# Side-chain replacements in a minibinder against a Bacteroidota SRPBCC domain protein

A methionine, set beside a proline in a loop leading into an aliphatic-rich helix, stands out at this site on the ligand-binding SRPBCC domain-containing protein from Bacteroidota. A second hydrophobic loop and several lysines complete the surface. All structures and binding outcomes here are computed, and none comes from an experiment.

Target sequence: MKYRLFREQQLNCDIDTAWTFFSAAHNLSKITPKEMKFVVLTTFENDHIYEGMIIDYYITPLLGIKMKWQTEILQVDFQKNFIDFQKKGPYKLWHHHHEFIPNENGVLMKDTLDYELPMGIVGQIVHSLLVKKKVEGIFDYRYGILETLFNKKDQ

Starting binder, 92 residues: GLTKEQVKWYAQLFAEYFRDNPAAVRLFKAILEYLVKKGDDEPYSTDDPEYQRQVKALRQLVEDYANPKYAILHELLKAFTKAFEDFVKRNQ

A model of the two together, with the target as the first chain:
Amino acid sequence: MKYRLFREQQLNCDIDTAWTFFSAAHNLSKITPKEMKFVVLTTFENDHIYEGMIIDYYITPLLGIKMKWQTEILQVDFQKNFIDFQKKGPYKLWHHHHEFIPNENGVLMKDTLDYELPMGIVGQIVHSLLVKKKVEGIFDYRYGILETLFNKKDQ
Amino acid sequence: GLTKEQVKWYAQLFAEYFRDNPAAVRLFKAILEYLVKKGDDEPYSTDDPEYQRQVKALRQLVEDYANPKYAILHELLKAFTKAFEDFVKRNQ
């Protein structure tokens, strides 16, 4: 069963600033919960994403046990949107559309995540018991960090 | 069938879910460590004593939750046990 998570967030910055931050692979760890211990393994000659780019990393969410994840960047529309997609990892489907819409207050950012767990009905039960809250928690953390980085005034 | 990373992921989720049962946590951690020790192309064997010990412990855990009040957990544990067994058999 496929699930969808949608989030919007107003960023108080111009499109160049937003795009530069989100299109740089090394910034992903800055907006991922610390308990996941997200580590990018791929070394890039160019840190800007492009269509077909492969990103390998580890996540260490529990018990100190590393899990491998491989992402492909399926689509890049400069300063408008990009898609990251799980090639290898724990999910049956993980497809994350990132959209950036300039407006009078800066940039409206939209996240649309389509995801699915393996093991059919067992995956549906595990989703309701544990995984839904974990996925929502990733985006809640992301929201809070981005509020601090882009929307809070330094006194 | 599940990939190695998917078996690992479910073992971690179950370790978290069963966090109040130390024996279950130790079992899922041992399964995780067993899977991590194997190289990506390294074959498995159903004759491996470590594997046999883990399956025996998983079957005991399934029986520990056989009471009808645990029906959902019982079915989840049975499904994980089968998925782990199937994974090892496919990768011999």

Each variant is compared with its parent, the best design up to that point.

## Q6->E + E16->D

Predicted binding is much weaker with Q6->E + E16->D, both in binder helix 1. E6 still meets target P90 and P118, and D16 keeps the salt bridge to target K134, but binder W9 loses target L117 and V131. A charge beside the prolines may be costly, or the shorter acid may shift the helix. The starting design remains the parent.

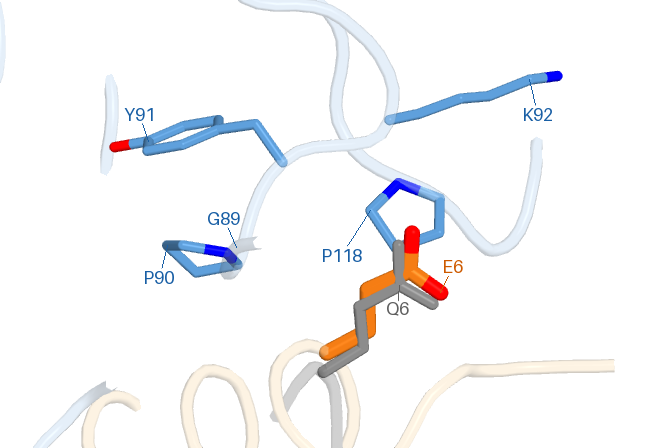
Q6->E near target P90, Y91 and P118, with the old side chain gray, the new one orange and target residues blue. Here and below, any dashes link polar atoms that lie close in one sampled model; only those that persist from model to model count as bonds in the text.

## L2->I + K29->D

L2->I + K29->D is predicted to diminish binding greatly and is dropped. In the binder's opening loop, L2 lies against target P118 and M119, whereas the β-branched isoleucine reaches only M119. In helix 2, K29 rests on target L63, probably through its methylene chain, while the short aspartate finds no lasting partner. Either loss could contribute.

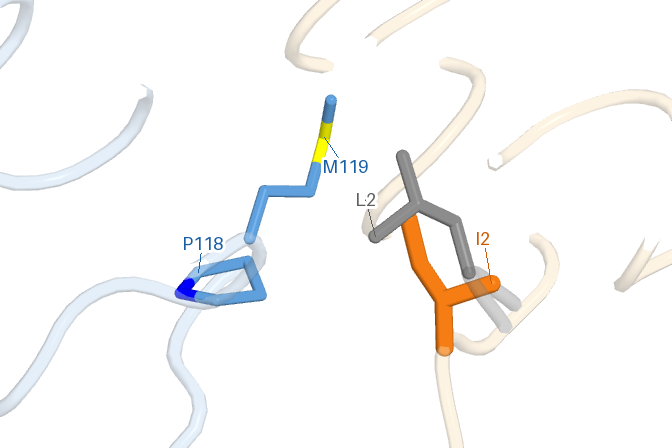
L2->I beside target P118 and M119.

## L32->A + V36->M

The helix 2 pair L32->A + V36->M is computed to be favorable and becomes the parent. Alanine retains leucine's contact with target I65, and methionine engages that residue where valine only grazed it. Binder Q12 and E33 also reach I65, and binder Q6 gains a hydrogen bond to the backbone of target Y91. Redistributing bulk plausibly lets the isoleucine settle between the binder helices.

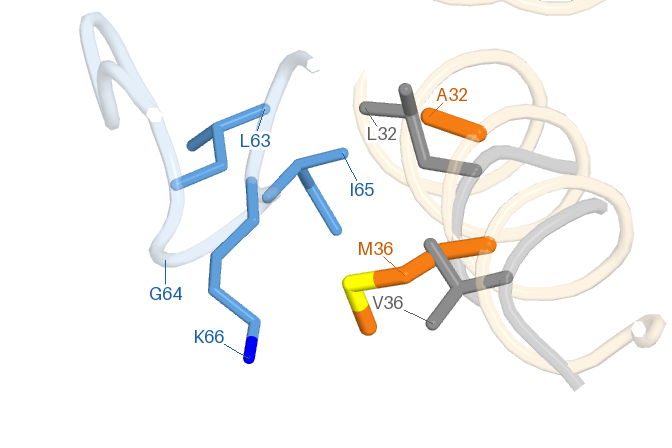
L32->A + V36->M along the target loop from L63 to K66.

## K8->I + W9->F

With K8->I + W9->F in helix 1, predicted binding is weaker, so the parent stands. Position 8 loses its hydrogen bond to the backbone of target K66 and now only skims target M67. Phenylalanine keeps target M67 and P90 but misses Y91, L117 and V131, suggesting that the smaller ring fills this hydrophobic patch less well.

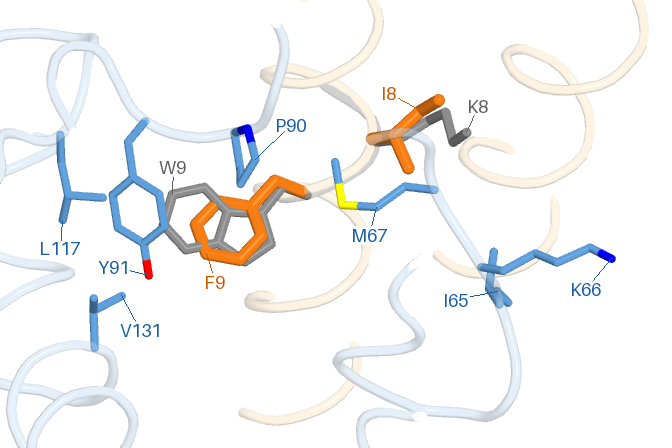
K8->I + W9->F among target K66, M67, P90 and Y91.

## Q12->M + F14->V

Q12->M + F14->V, also in helix 1, is computed to be strongly unfavorable and is set aside. Methionine adds target L63 and M67 to glutamine's contacts with L62 and I65, while valine loses phenylalanine's faint contact with target V126. Binder W9 trades target Y91, L117 and V131 for P61. These contacts do not clearly explain the penalty; F14 may support the binder's own core.

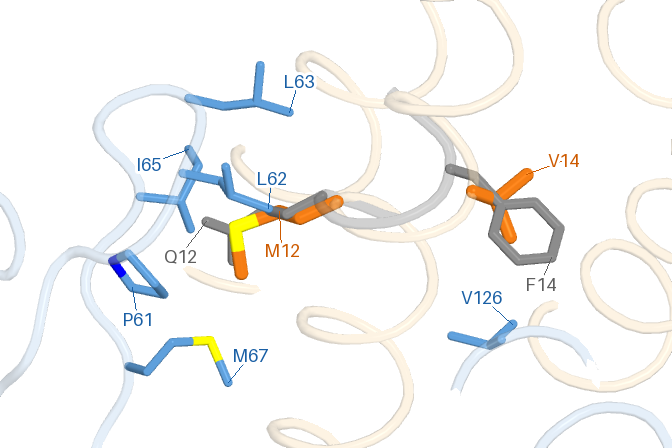
Q12->M + F14->V with target L62, L63, I65, M67 and V126.

## Y10->H + K29->Y

Predicted binding is far weaker for Y10->H + K29->Y, which is not kept. In the parent, Y10 of helix 1 hydrogen-bonds to the backbone of target P118 and lies against P118, M119 and V126, while binder K29 meets target L63. The variant has no reliably modelled placement. Histidine's shorter reach and greater polarity are possible causes, as is the new ring at position 29.

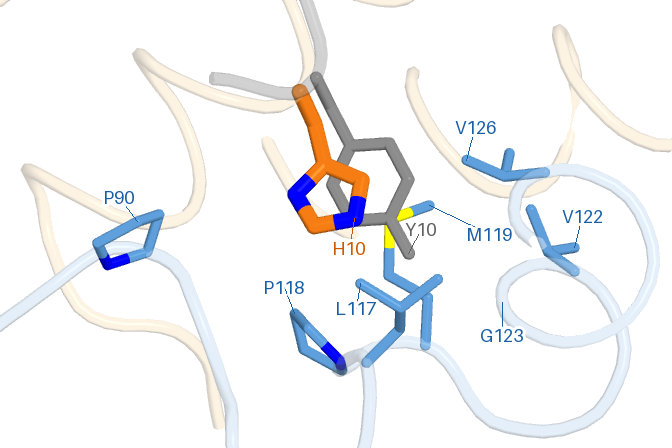
Y10->H near target P118, M119 and V126.

## Q6->Y + L13->V

Q6->Y + L13->V is predicted to diminish binding sharply, leaving the parent unchanged. Along helix 1, Q6 normally sits against target P90 and P118 and bonds to the Y91 backbone, and binder L13 reaches target L130, V131 and K134. The new complex is too uncertain to assign contacts. Tyrosine may crowd the prolines, and valine is both shorter than leucine and less suited to a helix.

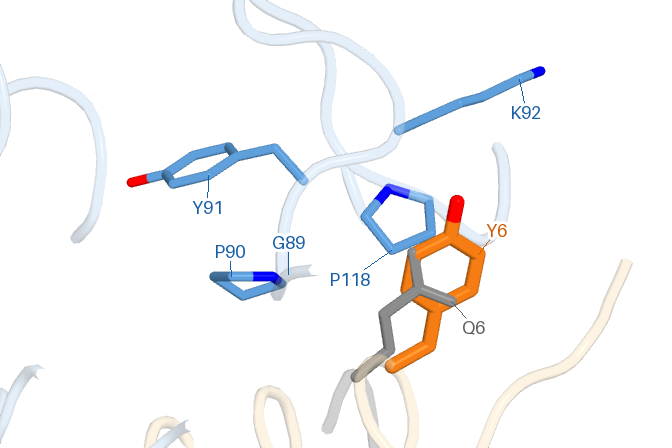
Q6->Y beside target P90, Y91 and P118.

## A32->V + D40->E

A32->V + D40->E is computed to be unfavorable and is discarded. Valine still touches target I65, but neighboring binder E33 no longer does. In the loop after helix 2, glutamate fails to keep aspartate's salt bridge with target K68. Preserving charge does not necessarily preserve geometry, although added bulk at position 32 may also contribute.

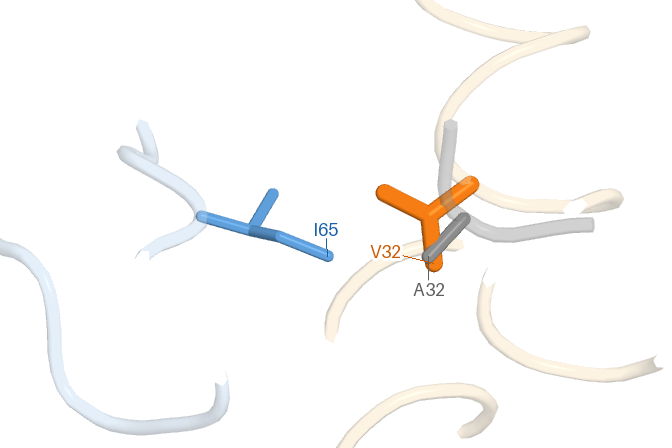
A32->V next to target I65.

## Q6->S + Q12->Y

For Q6->S + Q12->Y, predicted binding is weaker, and the parent is retained. Serine hydrogen-bonds to the backbone of target P90 but gives up glutamine's bond to Y91 and its fit against P90 and P118. Tyrosine at position 12 keeps target I65 and loses L62. Both side chains appear to cover the target loops less fully.

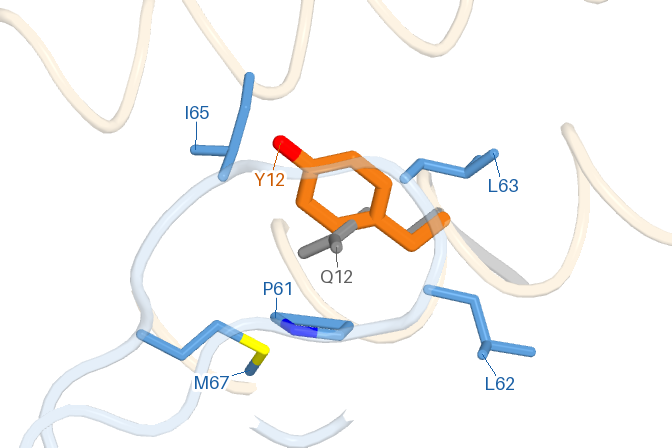
Q12->Y facing target L62, L63, I65 and M67.

## K29->D

On its own, K29->D is predicted to diminish binding and is not adopted. The contact with target L63 disappears, binder Q12 and E16 lose target L62, and E16 also loses target L130. A new hydrogen bond from Q12 to the backbone of target I65 evidently does not compensate. A short carboxylate seems a poor neighbor for this leucine-rich loop.

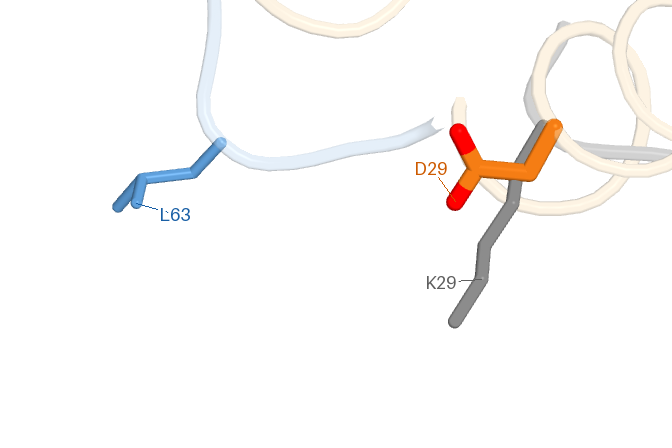
K29->D opposite target L63.

## E75->F

E75->F, in helix 4, is predicted to boost binding and is carried forward. Glutamate has no persistent target contact, whereas phenylalanine lies across I121, V122 and I125 of the target helix. Covering these aliphatic side chains with a ring plausibly extends the hydrophobic interface.

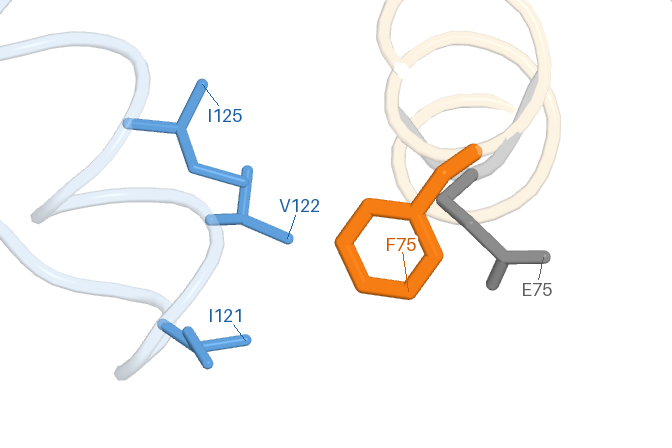
E75->F alongside target I121, V122 and I125.

## L2->N + Y10->W

L2->N + Y10->W is computed to be highly unfavorable, and the parent stays. Asparagine keeps target M119 but loses P118. Tryptophan adds target V122 and G123 to tyrosine's contacts, yet forfeits the hydrogen bond to the P118 backbone. Broader contact may not repay that lost bond, though the polar residue at position 2 could share the cost.

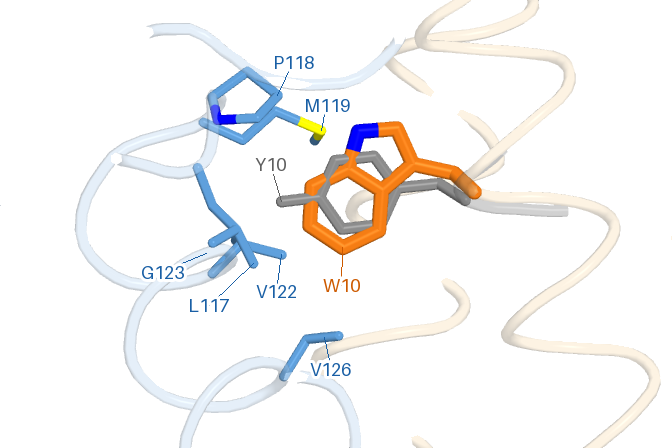
Y10->W among target P118, M119, V122, G123 and V126.

## W9->H + F14->M

Predicted binding is much weaker after W9->H + F14->M, and neither replacement is kept. The parent's W9 spans target M67, P90, Y91, L117 and V131, and its F14 touches target V126. The variant cannot be positioned with confidence. Histidine is probably too small and polar for tryptophan's place, and losing the F14 ring may add to the effect.

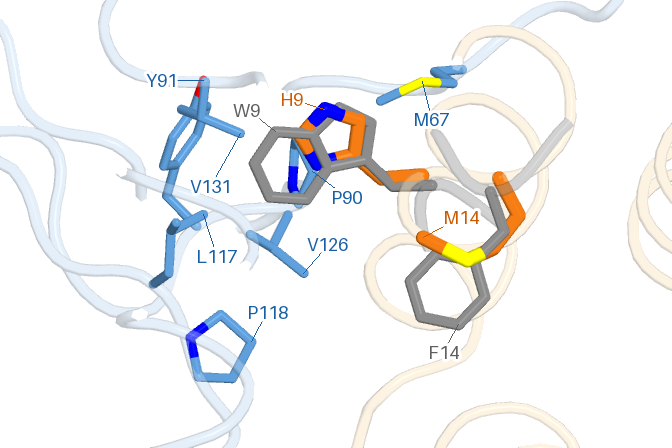
W9->H + F14->M with target M67, P90, Y91, V126 and V131.

## Q6->L + W9->V

Q6->L + W9->V is predicted to diminish binding severely and is dropped. No dependable arrangement emerges to replace the contacts of Q6 with target P90 and P118, or of W9 with the patch around target M67. Both new residues are nonpolar, which suggests that hydrophobicity without suitable size and shape is insufficient here.

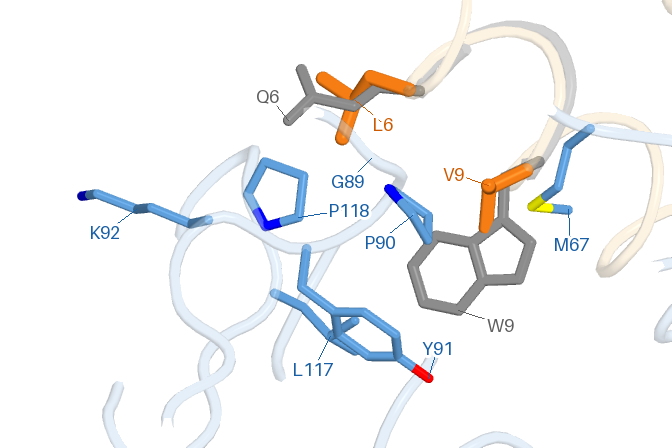
Q6->L + W9->V near target M67, P90, Y91 and P118.

## Q12->L + Y17->I

With Q12->L + Y17->I in helix 1, predicted binding is stronger, giving a new parent. Leucine extends position 12 from target L62 and I65 to L63 and M67 as well, matching a nonpolar side chain to a nonpolar surface. Isoleucine meets target V126 in place of tyrosine's L129 and L130. Either replacement may supply the gain. Binder W9 exchanges target Y91, L117 and V131 for P61, just as with Q12->M + F14->V, so that shift alone is unlikely to explain the earlier penalty.

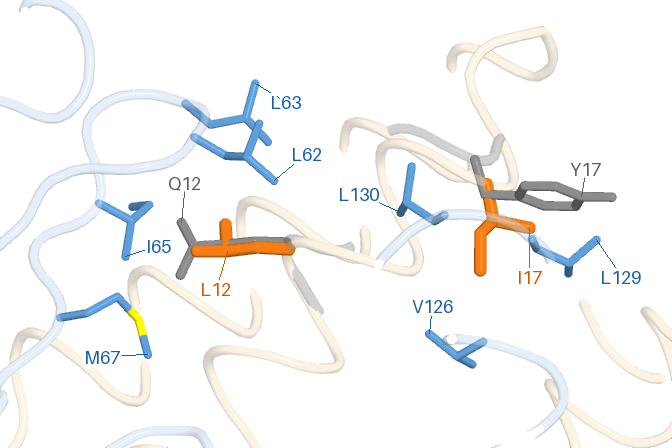
Q12->L + Y17->I with target L62, L63, I65, V126 and L130.

## K29->M + L76->Y

K29->M + L76->Y is computed to be very unfavorable and is set aside. Methionine keeps target L63 and adds I65, while tyrosine in helix 4 keeps target V122 and I125 and adds L129. Meanwhile, binder Y10, L12 and L13 lose target V122, M67 and K134, respectively. The gains on the flanks may come at the expense of the seating of helix 1.

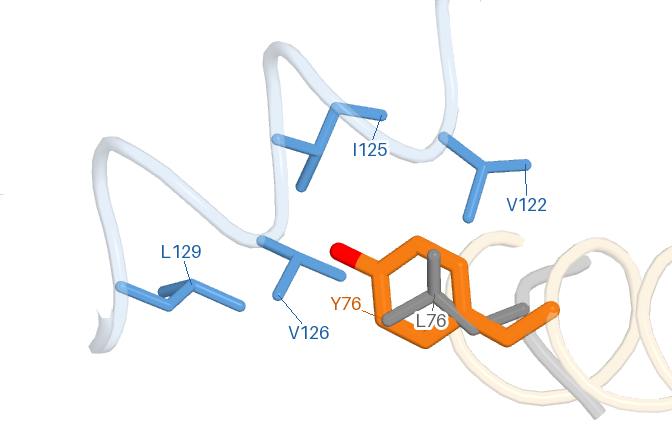
L76->Y beside target V122, I125, V126 and L129.

## L13->Y + E16->R

Predicted binding is weaker with L13->Y + E16->R, so the parent holds. Tyrosine retains target V126, L130 and V131 but loses K134. Arginine still touches target L130, but the salt bridge to K134 is gone. Putting a positive charge near that lysine is a likely contributor.

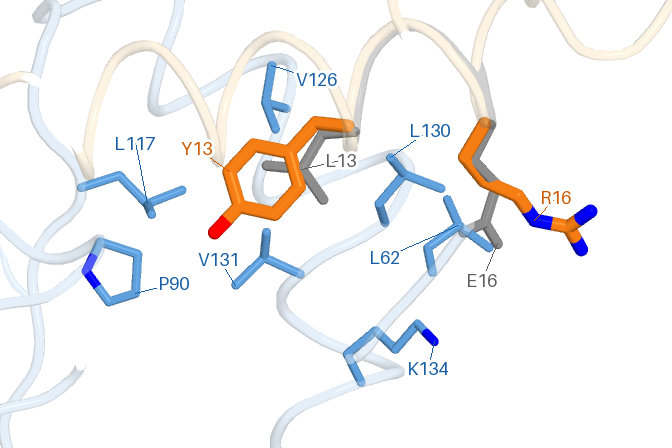
L13->Y + E16->R facing target V126, L130, V131 and K134.

## F75->E

The reversion F75->E leaves predicted binding essentially unchanged, and the parent keeps F75. Glutamate gives up the ring's contacts with target V122 and I125, and binder Y10 also loses V122. The contacts do not explain this tolerance; the earlier benefit of phenylalanine may depend on the surrounding sequence.

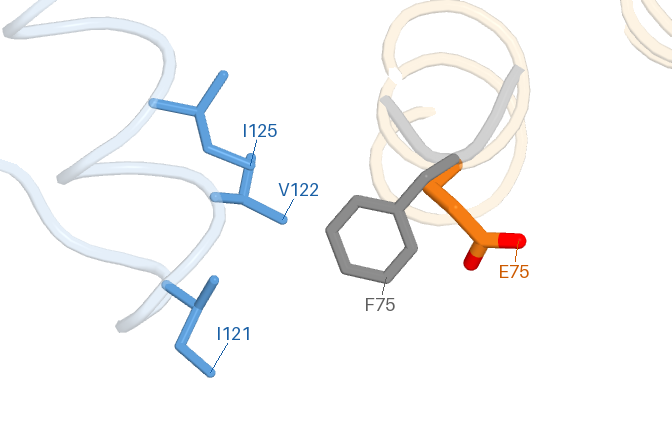
F75->E near target I121, V122 and I125.

## Q12->L + Y17->I + L32->A + V36->M + E75->F

The best design overall carries these five replacements. Its interface is modelled with confidence, and its predicted binding is much stronger than that of the starting design.

Final sequence: GLTKEQVKWYALLFAEIFRDNPAAVRLFKAIAEYLMKKGDDEPYSTDDPEYQRQVKALRQLVEDYANPKYAILHFLLKAFTKAFEDFVKRNQ

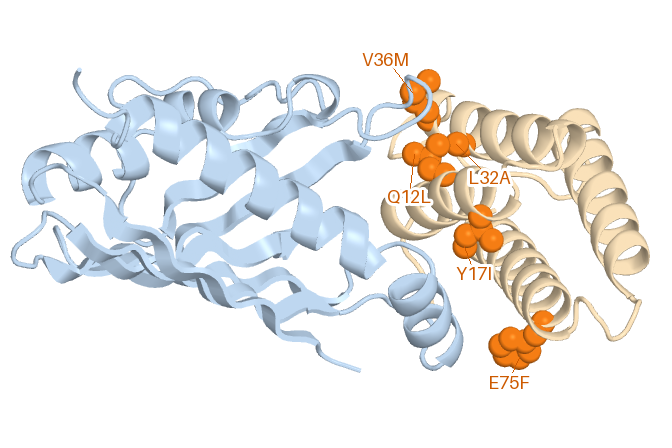
The final complex, with the target pale blue, the binder pale orange and side chains that differ from the start as orange spheres.

The predictions favor a binder whose first helix carries the interface. Tryptophan at position 9 covers target M67 and P90, tyrosine at 10 bonds to the target P118 backbone, and glutamine at 6 fits against both prolines. Leucines at 12 and 13 and isoleucine at 17 meet the hydrophobic loop and helix, while glutamate at 16 pairs with target K134. Because most replacements come in pairs, these individual preferences are largely inferred.

Around that helix, the favored pattern is a small residue at 32 with methionine at 36 for target I65, lysine at 29 for target L63, and aspartate at 40 for target K68. Leucines at 2 and 76 cover target M119 and the helix that follows it, and phenylalanine at 75 appears optional in the final sequence.

The predictions most directly disfavor aspartate at 29. They also disfavor variants that shrink binder W9 or F14, replace Q6 or Y10, shorten E16 or reverse its charge, or put tyrosine at 76. Added contacts seem useful mainly when the central hydrogen bonds and close fit survive.